The binder covered a patch of helices and adjoining loops, part hydrophobic and part charged, on an NADPH-dependent FMN reductase-like domain-containing protein from Pseudomonas.

Target sequence: MNSKVKLVLIYEGNDEEAIGPALARWASVVIAQRAEFECCLLDTSQQRAAVGQLARADAFLILASEQSHGYSAELKAFIDQATIRWQARPVAFIGYGGESGGMNAIAQLRQVLAGQHAVPICSVVTLPNPWALLDENGSCRLADQARIPMARMLVLLNWLAIALRSAREQKPYELVSQ

Starting minibinder, 67 residues: SPVEDERIFLAASYRFSRFEKMSPERRRESRPEVREFLDRARERLAGSSNPVIRRIINEDILGEADR

All structures and binding effects here are model predictions, not experimental findings. Each candidate was made by editing the incumbent, the best binder so far.

## Candidate 1

With R7M, Y14F and F37K, binding was predicted to be severely compromised. In the binder's first helix, R7 had formed a salt bridge with target D144 and a backbone hydrogen bond with C140; methionine kept neither. F14 lacked the tyrosine's contact with target W131, while K37, in the second helix, traded packing against G138 for a salt bridge with E136. The losses apparently outweighed that new charge pair.

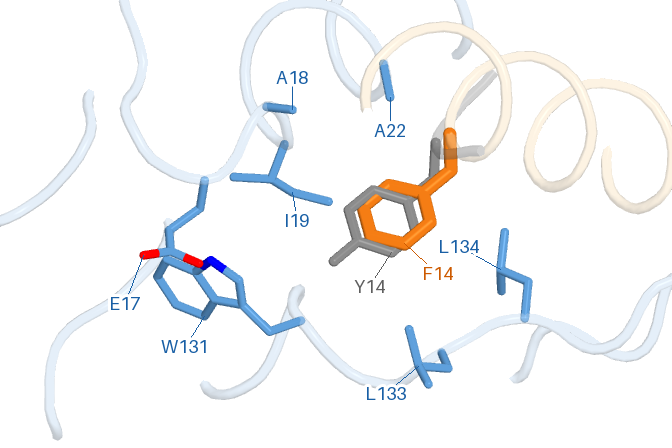
Y14F near target A22, W131 and L134, with the old side chain gray, the new one orange and target residues blue. These views use one predicted model apiece and draw its polar contacts as dashes; the description keeps to bonds found in a majority of the models.

## Candidate 2

Next came S13A and A41M, and modelled binding worsened greatly. Binder S13, in the first helix, had rested against target A22 and hydrogen-bonded to R25, whereas A41 had no lasting contact. The candidate could not be placed reliably. Loss of the serine hydroxyl was a plausible cause, though not an isolated one.

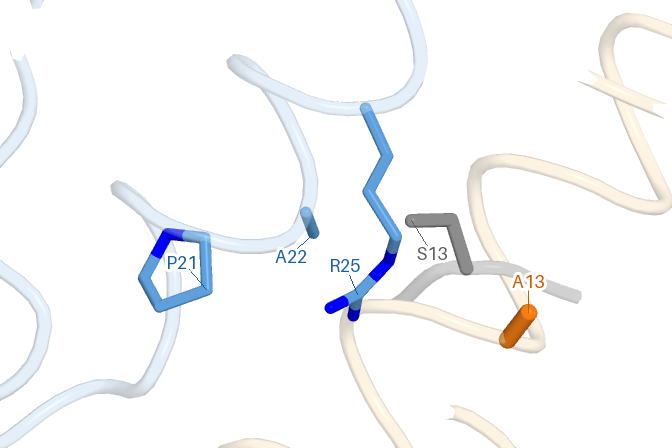
S13A overlaid on the incumbent's pose, near target P21, A22 and R25.

## Candidate 3

Once F9Y, A11V and F37L were made, expected binding was far poorer. Y9 lost the phenylalanine's contact with target W26, V11 kept G138 but lost S139, and L37 no longer held G138. Binder R7 also lost its backbone bond to target C140, suggesting a worse fit along that loop.

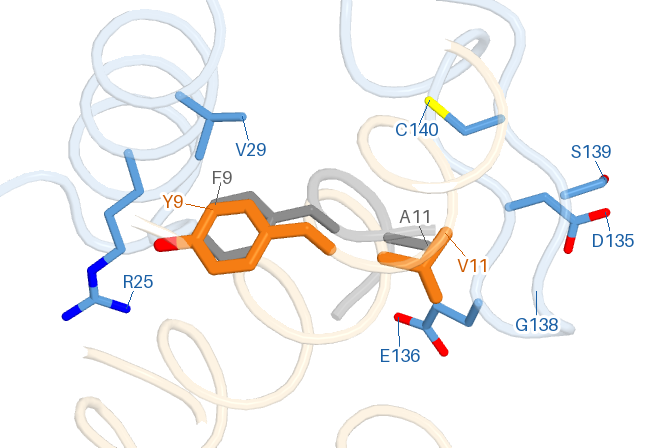
A11V and F9Y near target R25, V29, G138 and S139.

## Candidate 4

S13M with N50F was flagged as probably much looser than the incumbent, with no dependable predicted complex. Methionine could not reproduce the serine's hydroxyl bond to target R25. Binder N50, in a loop, had hydrogen-bonded to the backbone of target V29, so both edits put hydrophobic bulk at polar contacts.

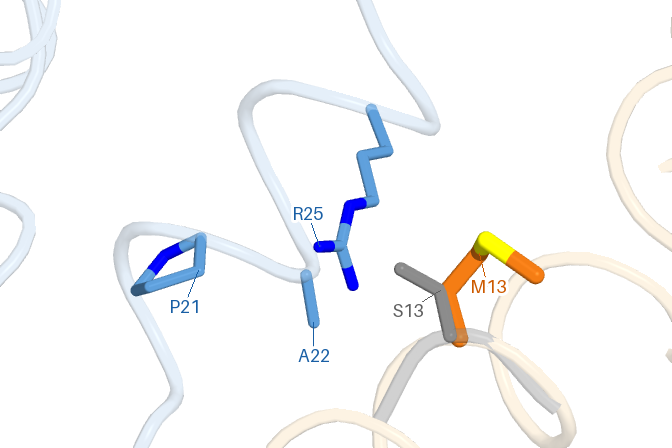
S13M beside target P21, A22 and R25.

## Candidate 5

V3L, R44K and V52A yielded a binder predicted to grip more firmly than the incumbent. L3 lay against target A143 and D144 instead of R147, and K44 gave up the arginine's bond to the N137 backbone. In the third helix, A52 kept target V29 but released S28 and A32.

Binder N50 replaced E6 as hydrogen-bond partner to target Q33, and binder I61 reached target R25. The smaller alanine may have let its helix settle, but no edit could be credited alone. All three were carried forward.

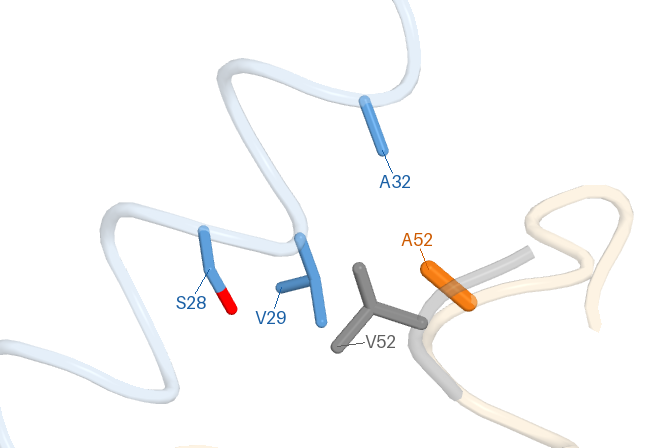
V52A facing target S28, V29 and A32.

## Candidate 6

With A11Y and S13D, predicted binding was badly compromised, and no trustworthy arrangement emerged. Binder A11 had fitted against target G138 and S139, where tyrosine may have lacked room. Aspartate might seem a natural partner for target R25, but position 13 also lay against the A22 backbone, whose carbonyl can accept a hydrogen bond from serine and none from a carboxylate.

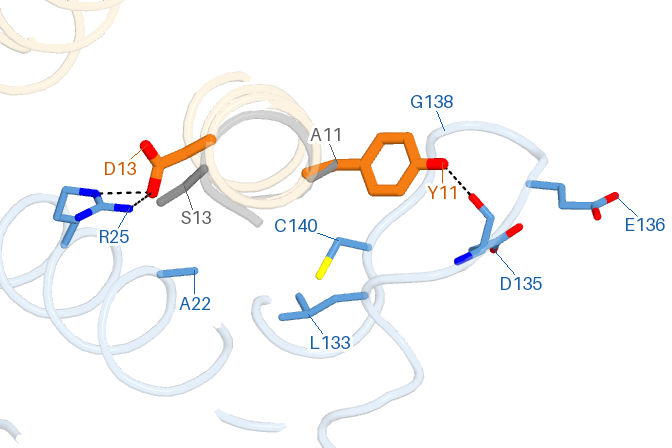
A11Y and S13D near target A22, R25, G138 and C140.

## Candidate 7

When L10M, S17K and E20Q were made, binding was expected to be far poorer. Binder L10 had nestled among target W26, C140 and L142, S17 had hydrogen-bonded to R25, and E20 had grazed that arginine. The new placement was uncertain. Lysine may have been repelled by R25, and flexible methionine may have filled the hydrophobic site less well.

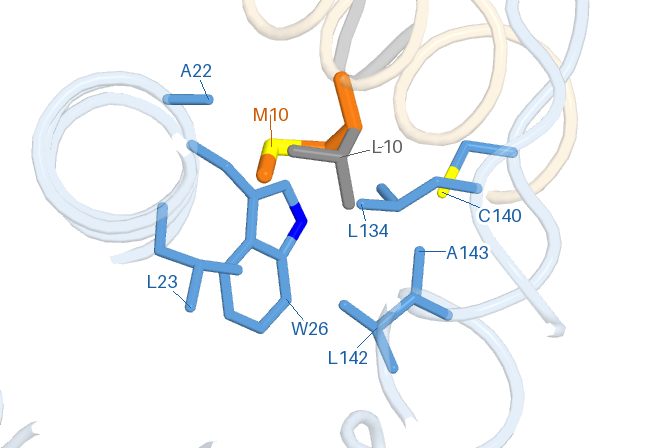
L10M overlaid on the incumbent's pose, among target W26, C140 and L142.

## Candidate 8

The prediction flagged S17W, E20T and K21G as looser than the incumbent. W17 spread over target P21, A22 and R25 without the serine's hydrogen bond, and T20 made no stable contact. Glycine removed the lysine's bonds to the target backbone at G13 and D15. Binder S13 also lost its bonds to R25, so added packing seemed a poor exchange for polar contacts.

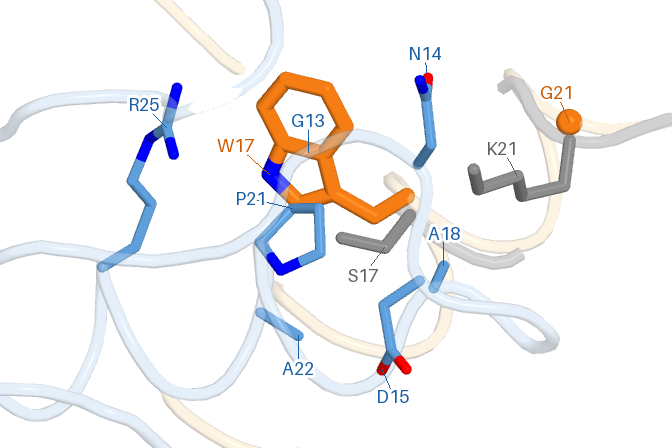
S17W and K21G near target G13, D15, P21 and R25.

## Candidate 9

F9M and K21R yielded a binder modelled to grip far less firmly. M9 retained target R25, W26 and V29, while R21 shifted a backbone bond from G13 to N14 and gained a salt bridge with D15. Those contacts hardly explained the drop. Losses elsewhere, between binder S13 and Y14 and target A22, hinted at a displaced first helix.

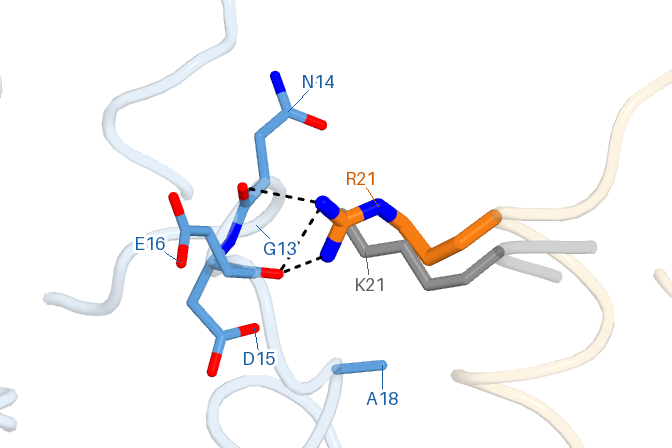
K21R beside target G13, N14 and D15.

## Candidate 10

With E6L, F37L and I53S, predicted binding suffered greatly, and the binder's position was unresolved. E6 had only brushed the target, but F37 had covered target G138 and I53 had met V29. Shrinking both hydrophobic side chains may have weakened support from the second and third helices.

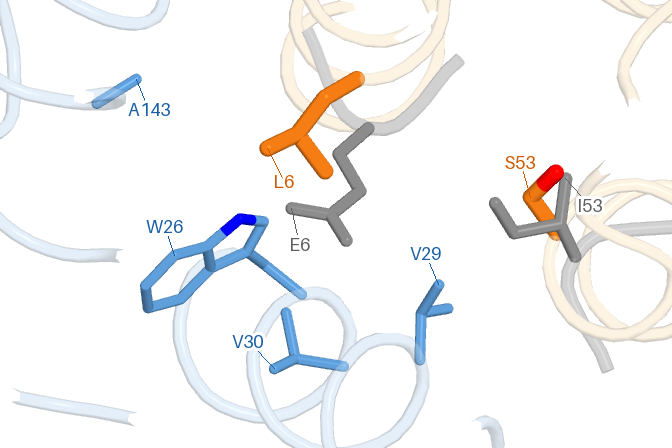
E6L and I53S near target W26, V29, V30 and A143.

## Candidate 11

The edits here were R7A and R15L: computed binding worsened sharply, leaving no credible complex. Binder R15 had made no persistent contact, so suspicion fell on position 7, where alanine, like methionine earlier, could not pair with the negative charge of target D144.

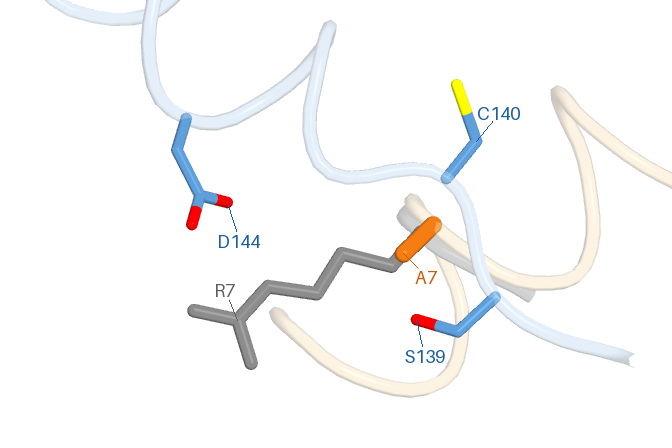
R7A overlaid on the incumbent's pose, near target S139, C140 and D144.

## Candidate 12

Once L3I and F37M were made, expected binding was poorer. I3 kept target A143 but exchanged D144 for R147, and M37 lost G138. Lysine and leucine had also lost that contact, suggesting that a flat ring suited the exposed backbone of the target's glycine.

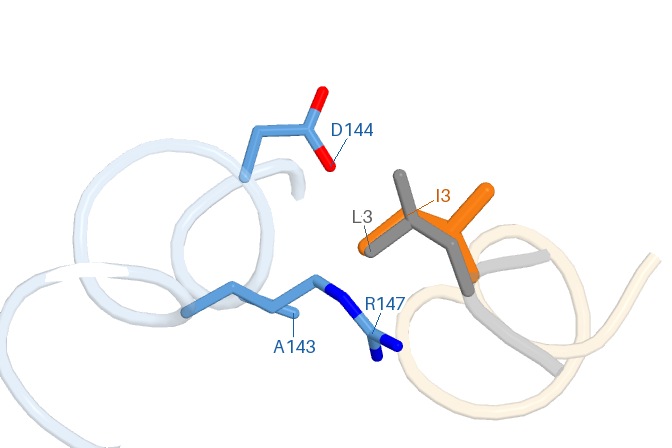
L3I beside target A143, D144 and R147.

## Candidate 13

I53M with I56V was flagged as tighter than the incumbent in the prediction. In the third helix, M53 preserved contact with target V29, and V56 settled against it where isoleucine had only skimmed the surface. Binder E6 gained a salt bridge with target R147 and binder S17 a bond to the A22 backbone, although N50 lost its bond to Q33. Repacking around V29 may have seated the first helix better. Both edits were carried forward.

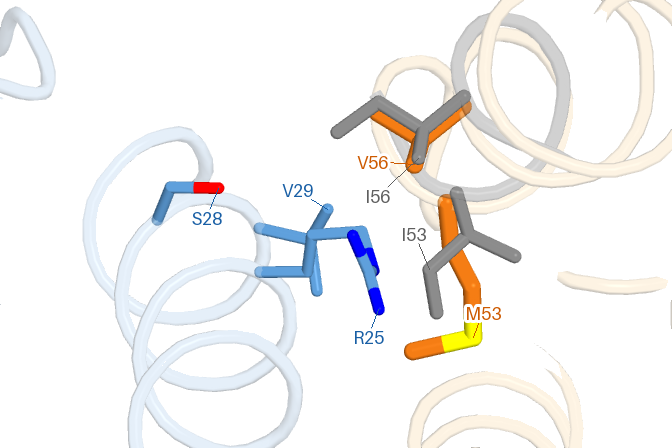
I56V and I53M facing target R25, S28 and V29.

## Candidate 14

P2E and R18K yielded a binder predicted to grip about as firmly as the incumbent. E2 formed a salt bridge with target R147 and K18 leaned on target A18, both previously glancing contacts. Such gains at the interface's edge may have been worth little in competition with water. Neither edit was kept.

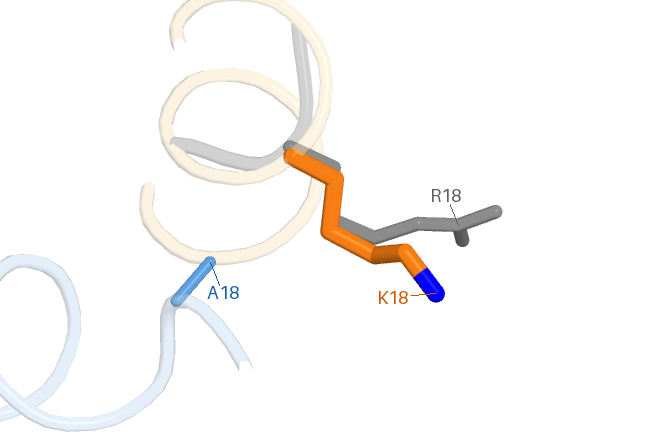
R18K beside target A18.

## Candidate 15

With E6A and S13L, modelled binding was heavily compromised, and no reliable placement was found. Alanine removed the charge that had paired with target R147. Leucine brought bulk and no hydroxyl to the spot where serine had bonded to target A22 and R25.

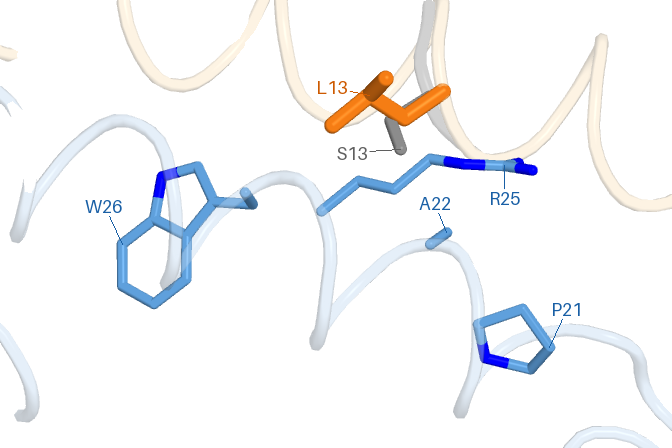
S13L near target A22, R25 and W26.

## Candidate 16

For S13L, S17F and N50H, the predicted consequence was much worse binding. L13 reached target W26 and F17 reached P21, but the hydrogen bonds both serines had made to A22 and R25 vanished. H50 bonded to target Q33 instead of the V29 backbone. Hydrophobic contact again seemed unable to replace the polar network.

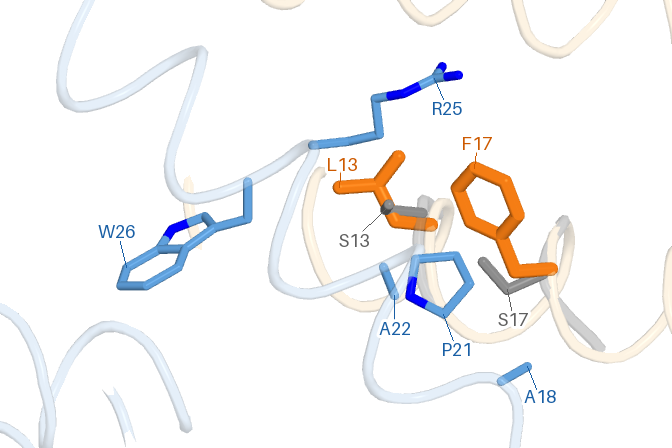
S17F and S13L near target P21, A22, R25 and W26.

## Candidate 17

When S13A, F16L and R42Q were made, expected binding was far poorer and the complex ill-defined. Binder S13 and F16 had both engaged target R25, while R42 had no regular target partner. Alanine added no bulk, which suggested that small size alone was insufficient at position 13.

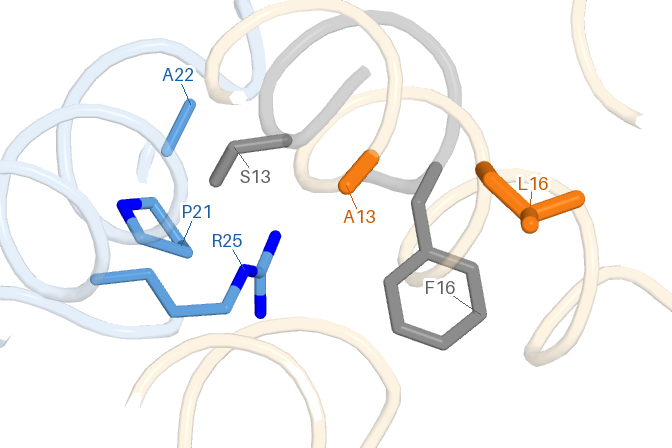
S13A and F16L overlaid on the incumbent's pose, near target P21, A22 and R25.

## What the predictions favored

Candidate 13 was the best design, carrying V3L, R44K, V52A, I53M and I56V, and was predicted to bind far better than the start, with a confidently modelled interface.

Final sequence: SPLEDERIFLAASYRFSRFEKMSPERRRESRPEVREFLDRAREKLAGSSNPAMRRVINEDILGEADR

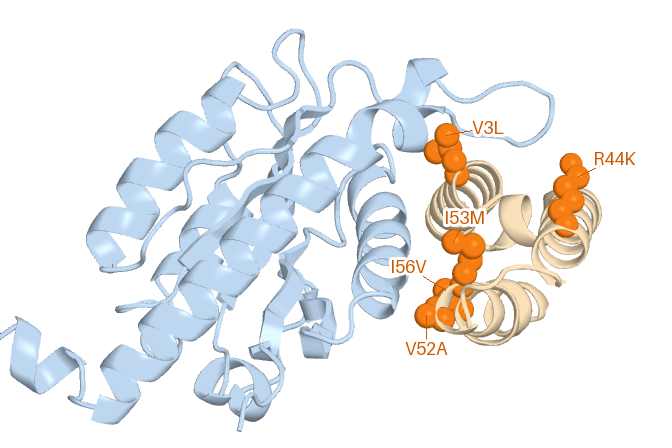
The final complex, with the target pale blue, the binder pale orange and side chains changed from the start as orange spheres.

The binder's first helix carried most of the interface. The predictions favored small hydroxyl side chains at binder positions 13 and 17, bonding to target A22 and R25, with F16 alongside. They favored hydrophobic F9 and L10 against target W26, small A11 and aromatic F37 against G138, and Y14 against A22 and L134. Around these, binder R7 paired with target D144, E6 with R147, and K21 with the backbone of G13 and D15.

Gains came with modest hydrophobic changes at binder positions 52, 53 and 56 around target V29, together with L3 and K44. The predictions argued against replacing either serine, removing the charge at 7, enlarging 11, or giving up phenylalanine at 9 or 37. Because edits always came in groups, each of these preferences remained an inference.